Designing a minibinder against a bacterial methylated-DNA--protein-cysteine methyltransferase

Target sequence: MNLLHVDTPVGRLGLAAQEDALAMVLLPGEAAPQGCHPAPTPLLREAARQLQAYFKRGLRLFDLPLAPAGTPFQLAVWEAVRGVPYGCTASYAHIAARAGRPGSARAAGAANGRNPLPLVTPCHRVVGSDGSLTGYRGGLALKRFLLDLEQGRASPGMPHG

Starting binder, 83 residues: SLIDYSEKELKKLEKEFEKILNKLFELYEKSKNSSKNPSLAEDLEVILEDELYHFAAKKNMSKKQSKKIKAKFFKKLREFLKQ

Structure prediction before any mutation:
């Protein structure tokens, strides 16, 4: 896979693409999988530009070709998550129902946690039905920051990169 | 490229995955005792399939061996859920 790093307010992110589609976003401190090579392709440069625009509040919807790898259920969950609008949240139960398995909130939560494309597939927008954040691959401080950013606020405890 | 492991190597990989399965069994027992949820068993089946997919991908397992491991571990889960 081709790899490009981009500096953002939440730290250095990794972007990995398979040919002509974005396959992974690596959160700060995450290692790239074996077989990734530095190659700043036009796709990866555009992905980096969109990520930087997102953090500047200049982009609400990512427009990139995506190639996430997963089971049919995981792909359905991630598609449902991409449908959660900027500045909004959805419950794990809502995501499970949208993914075709109403009542399977625990399975939807596990799939949400395996999201290969955080930010682009906005898994940070999925929360407990009571509004609790419950978990996030990049930590709860990052999840809170992203939600506050989208709602016009910034968390004072900005996560270290 | 995909790897077709020897029988001895495949047994070692199965032992590795059994640790993940045991964690799922522990979660089931904890959740079963705290509340009755008729979808809990179905959730475990979905989670197991997702975990097997990622394990086989991480190990670059051949599709044939991945299918065999999936059948074996789903049988184990079903037997566990019958208790």
């Amino acid at each position: 896979m081709n790899l490009l790093h981009v500096d953002t307010p939440v730290g250095r992110l990794g972007l990995a693409a398979q040919e002509d589609a974005l396959a992974m976003v690596l959160l700060p401190g995450e290692a790239a999988p074996q077989g990734c090579h530095p190659a700043p392709t036009p796709l990866l440069r555009e992905a980096a530009r969109q990520l930087q625009a997102y953090f500047k509040r200049g982009l609400r919807l990512f427009d990139l070709p995506l190639a996430p790898a997963g089971t049919p259920f995981q792909l359905a969950v991630w598609e449902a998550v991409r449908g959660v609008p900027y500045g909004c949240t959805a419950s794990y139960a809502h995501i499970a129902a949208r993914a075709g398995r109403p009542g399977s909130a625990r399975a939807a939560g596990a799939a949400n946690g395996r999201n290969p494309l955080p930010l682009v597939t906005p898994c940070h927008r999925v929360v407990g039905s009571d509004g609790s954040l419950t978990g996030y691959r990049g930590g709860l401080a990052l999840k809170r920051f992203l939600l506050d950013l989208e709602q016009g606020r910034a968390s004072p405890g900005m996560p270290h990169g | 490229s995909l790897i077709d492991y020897s029988e001895k190597e495949l047994k070692k990989l199965e032992k590795e995955f059994e640790k993940i399965l045991n964690k799922l069994f522990e979660l089931y027992e904890k959740s079963k005792n705290s509340s009755k949820n008729p979808s809990l068993a179905e959730d475990l089946e979905v989670i197991l399939e997702d975990e097997l997919y990622h394990f086989a991908a991480k190990k670059n397992m051949s599709k044939k061996q991945s299918k065999k491991i999936k059948a074996k571990f789903f049988k184990k889960l079903r037997e566990f859920l019958k208790q």

The site on this DNA repair protein includes helix residues F73, Q74, A105, R106, A107, A110, A111 and R114, and loop residues A69, G70, T71, R101, G103, S104, S129 and D130. All structures and binding outcomes here are computed predictions, and none comes from an assay.

Each candidate changes the working design, meaning the best binder so far. At first this is the starting binder, which has no reliable modelled position on the target.

1. Binder D50 sits in helix 2, with no contacts that can be assigned. Can I order D50->H without worrying about losing binding? No, predicted binding drops. Histidine replaces a negative charge with a mostly neutral ring, but the placement is too uncertain to explain the loss.

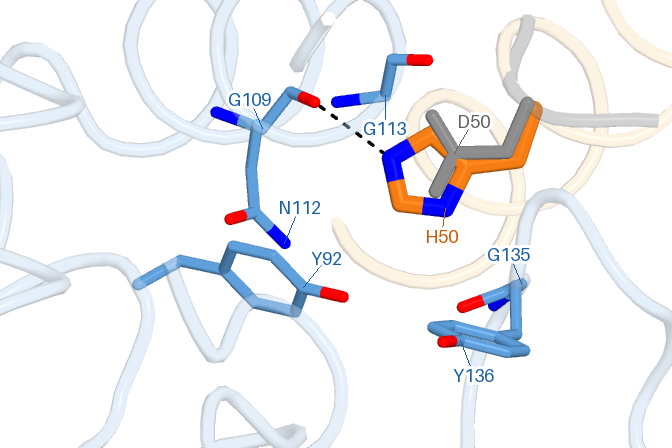
D50->H near target Y92, N112 and Y136, with the old binder laid onto the new pose, the old side chain gray, the new one orange and target residues blue. Throughout, dashed lines are the polar contacts of just the one model drawn; the text counts only contacts that most of the models share.

2. Does D50->R, which reverses the charge at that position, leave binding intact? No, it is predicted to impair binding. This candidate also lacks a dependable pose. A positive charge may be unwelcome at a site bearing several arginines.

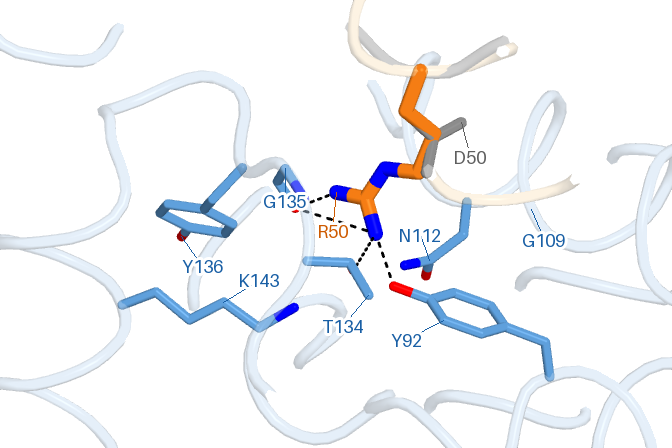
D50->R near target Y92, N112, Y136 and K143, with the old binder laid onto the new pose.

3. E42->R/D50->S removes two acids from helix 2, neither with known partners. Does this candidate show enhanced affinity over the working design? No, predicted affinity is diminished. Its placement is unresolved, and the loss cannot be assigned to either change alone.

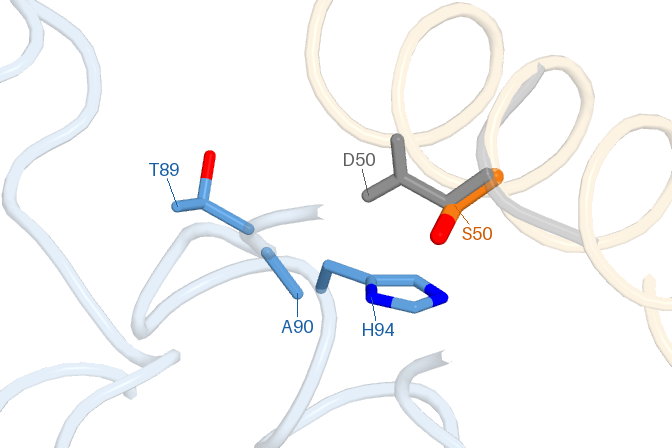
D50->S near target T89, A90 and H94, with the old binder laid onto the new pose.

4. What is D50->Y/H54->Q, at two positions a helical turn apart with no established contacts, likely to do to binding? It is expected to diminish it. No trustworthy contacts emerge to show whether the tyrosine, the glutamine or both are responsible.

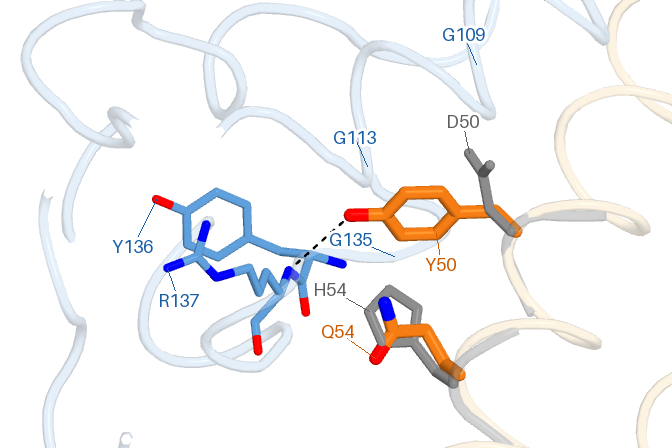
D50->Y/H54->Q near target G109, G113, Y136 and R137, with the old binder laid onto the new pose.

5. V46->E puts an acid in place of a small hydrophobic residue in helix 2, whose partners are also unknown. Which binds more tightly, this candidate or the working design? The working design does, by prediction. The pose stays uncertain, though the result may reflect a preference for a nonpolar side chain here.

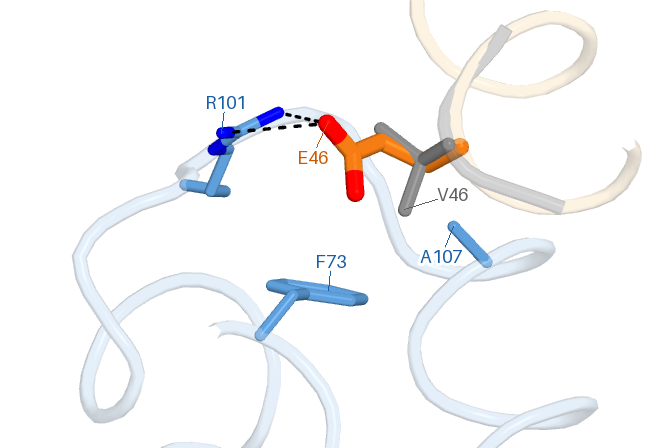
V46->E with target F73, R101 and A107.

6. D43->E/D50->E lengthens two helix 2 acids, still without assigned contacts, by one carbon each. Can I order it without risking binding? No, binding is expected to drop, and the starting binder remains the working design. There is again no reliable pose. Since charge is preserved, side-chain length may matter at one or both positions.

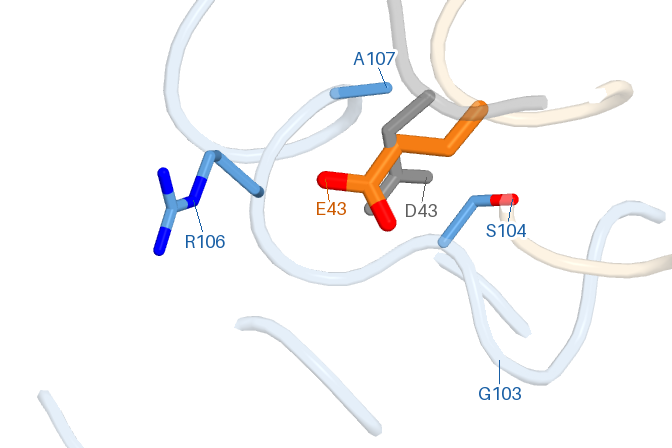
D43->E with target G103, S104, R106 and A107.

7. V46->I adds one carbon to the helix 2 valine, whose contacts are unresolved. Does it leave binding intact? Yes, and predicted binding improves greatly, making this the working design. The binder now has a defined pose, with I46 resting against target F73, R101 and A107. Isoleucine probably fills a nonpolar patch that valine underfills and charged glutamate suits poorly.

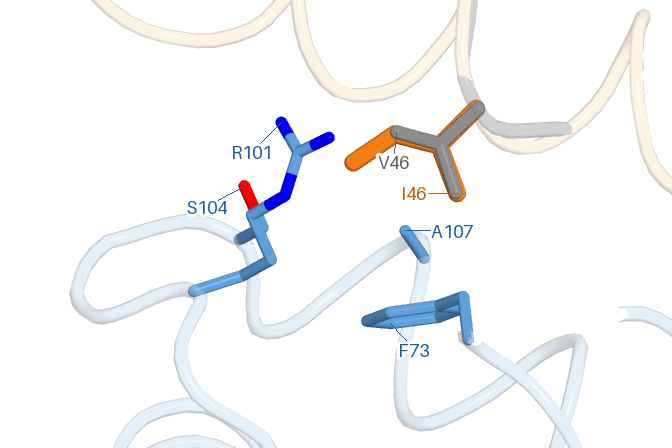
V46->I with target F73, R101, S104 and A107.

8. Binder E51, in helix 2, forms a salt bridge with target R114. Does E51->Q enhance affinity over the working design? No, computed affinity is sharply diminished, and the binder can no longer be placed reliably. Glutamine is about the size of glutamate but neutral, which suggests that the charge pairing anchors the helix.

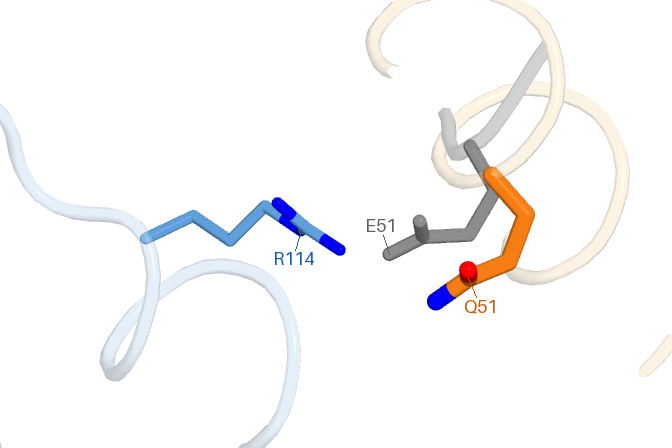
E51->Q with target R114.

9. Farther along helix 2, binder A57 makes no consistent contact with the target. What is A57->R likely to do to binding? It is predicted to enhance it, and the change joins the working design. R57 lies against target A69, so its longer side chain probably extends the interface to a loop that alanine cannot reach.

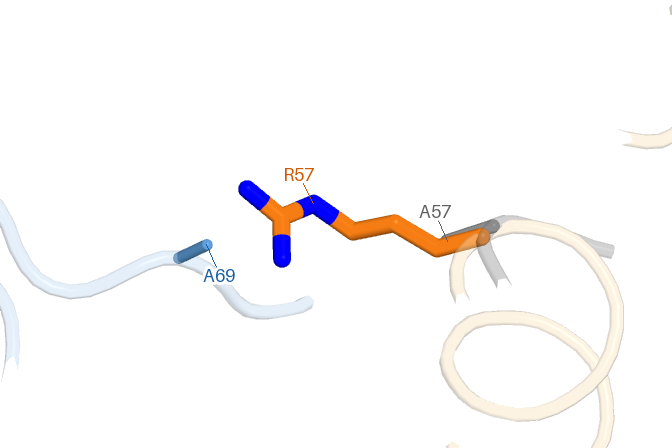
A57->R with target A69.

10. In helix 2, binder E51 pairs with target R114, while binder Y53 lies against target G70 and T71 and hydrogen-bonds to the G70 backbone. Which binds more tightly, E51->Q/Y53->M or the working design? The working design, by a wide predicted margin. The candidate loses its defined pose. E51->Q alone already does that, so the effect of methionine is unknown.

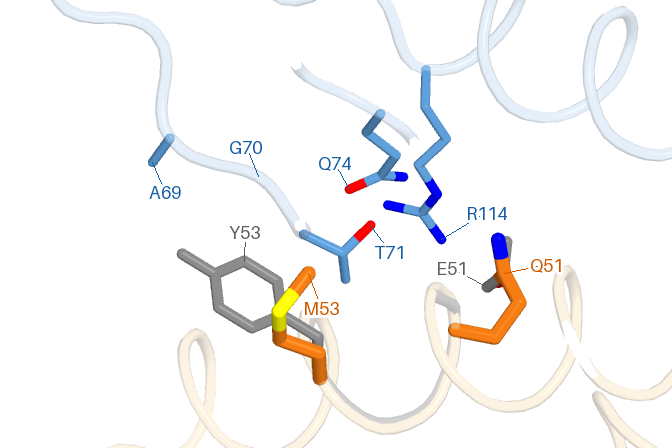
E51->Q/Y53->M laid onto the earlier design's pose, with target G70, T71, Q74 and R114.

11. Can I order Y53->I alone, replacing the tyrosine that contacts target G70 and T71, without losing binding? No, modelled binding falls steeply, and the placement becomes uncertain. Isoleucine has neither a flat ring to lay against the loop nor a hydroxyl to bond with its backbone, and either loss could matter.

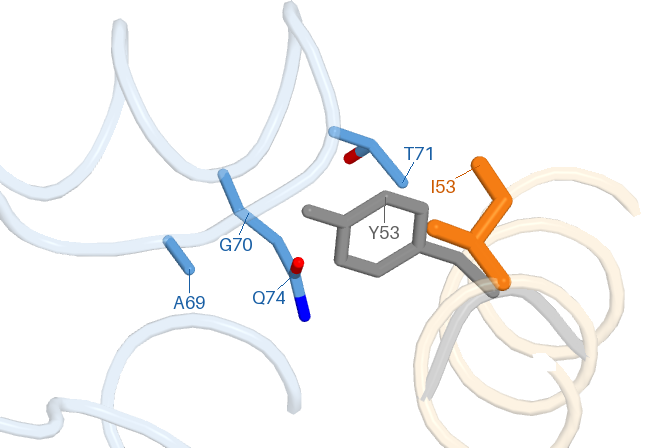
Y53->I laid onto the earlier design's pose, with target A69, G70, T71 and Q74.

12. Binder K11, in helix 1, has no lasting target contact. Does K11->E leave binding intact? Yes, predicted binding is essentially untouched, and the working design keeps K11. Glutamate finds no steady partner either, so the charge reversal probably lies too far from the interface to matter.

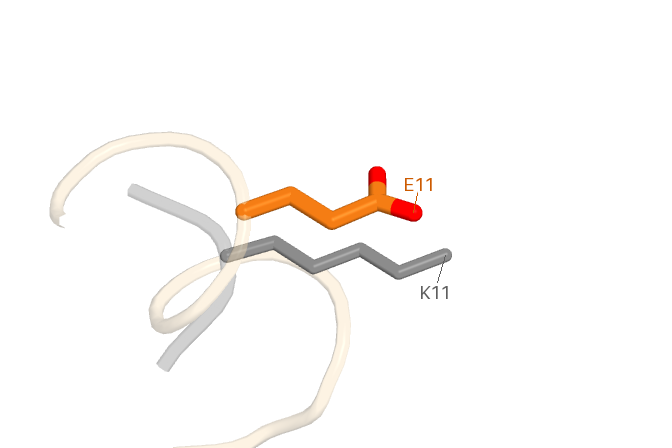
K11->E, with no target residue close enough to draw.

13. Binder D43, in helix 2, touches target S104 and R106, forms a salt bridge with R106 and hydrogen-bonds to the target A107 backbone. Does D43->Q enhance affinity? No, predicted affinity is comparable, so D43 stays. Glutamine hydrogen-bonds to the target backbone at G103, A105, R106 and A107, and nestles against S104, R106 and A107. The added bonds may offset the lost salt bridge.

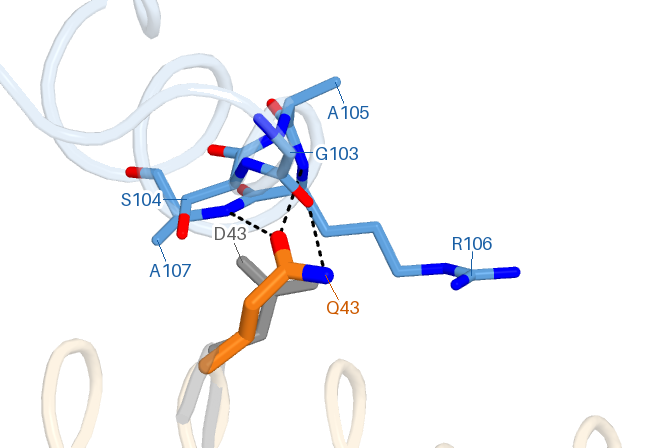
D43->Q with target G103, S104, A105, R106 and A107.

14. Binder loop residue L40 grazes target R106, and E42 in helix 2 forms a salt bridge with target R101. What is L40->R/E42->M likely to do to binding? It is expected to diminish it greatly. R40 finds no steady partner, M42 only brushes target S104, and binder S39 loses its hydrogen bond to the target G103 backbone. The missing salt bridge is a plausible cause, but so is added positive charge near target R106.

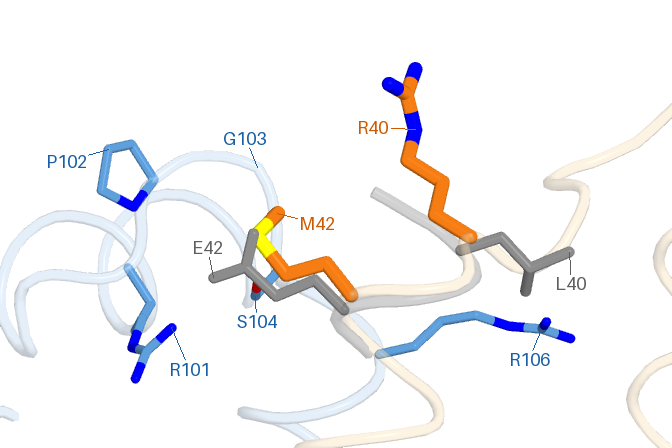
L40->R/E42->M with target R101, G103, S104 and R106.

15. In the binder loop, N37 lightly touches target R106 and S39 hydrogen-bonds to the target G103 backbone. Which binds more tightly, N37->D/S39->F or the working design? The candidate does, by a large predicted margin, and it becomes the working design. The D37 backbone hydrogen-bonds to target R106, F39 presses against that arginine, and binder D43 gains a hydrogen bond to its backbone. An aromatic ring and a nearby acid both plausibly suit arginine, but neither change can take the credit alone.

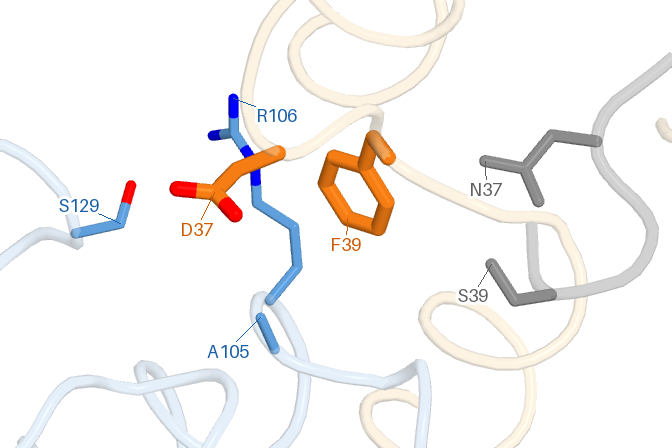
N37->D/S39->F near target A105, R106 and S129, with the old binder laid onto the new pose.

16. Binder D50 now hydrogen-bonds to target T71 and fits against T71 and Q74. Can I order D50->W without worrying about binding? No, predicted binding drops sharply and the pose becomes unreliable, so D50 stays. Tryptophan probably crowds this spot and breaks the hydrogen bond. A need for a short acid would fit every candidate changed here, though those with serine, tyrosine and glutamate carry second changes.

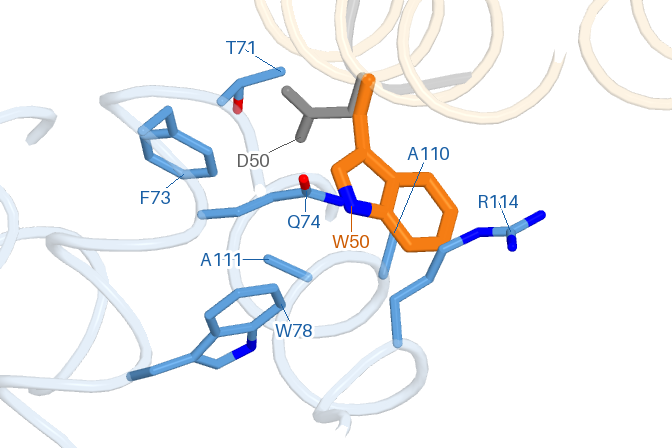
D50->W laid onto the earlier design's pose, with target T71, F73, Q74 and R114.

The best design overall is the candidate from step 15, which carries N37->D/S39->F/V46->I/A57->R. It is predicted to bind far better than the start, and its interface is modelled with confidence.

Final sequence: SLIDYSEKELKKLEKEFEKILNKLFELYEKSKNSSKDPFLAEDLEIILEDELYHFARKKNMSKKQSKKIKAKFFKKLREFLKQ

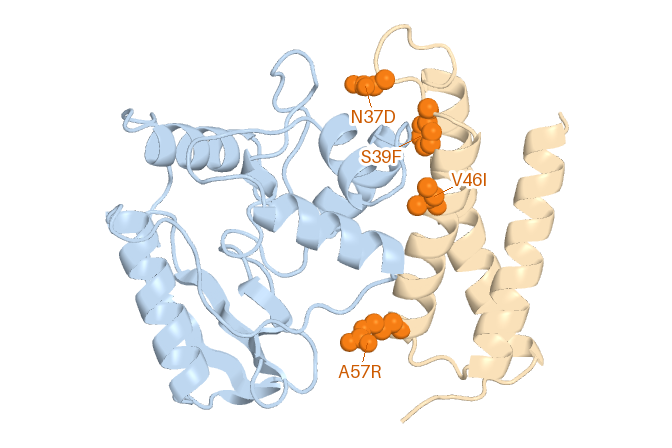
The whole final complex, with the target pale blue, the binder pale orange and side chains that differ from the start as orange spheres.

The predictions favor a binder whose helix 2 offers a hydrophobic center bordered by acids. Binder I46 meets target F73, R101 and A107, with binder I47 beside it on target A107 and A110. Binder E42 and E51 pair with target R101 and R114 respectively, and binder H54 also hydrogen-bonds to R114. Position 50 favors aspartate against target T71, position 53 tyrosine against target G70, and position 57 an arginine that reaches target A69. Position 43 accepts aspartate or glutamine, both of which bond to the target backbone. In the binder loop, D37 and F39 together suit target R106.

The predictions argue against valine or glutamate at binder position 46, neutralizing E51, replacing D50, swapping Y53 for isoleucine, and combining L40->R with E42->M.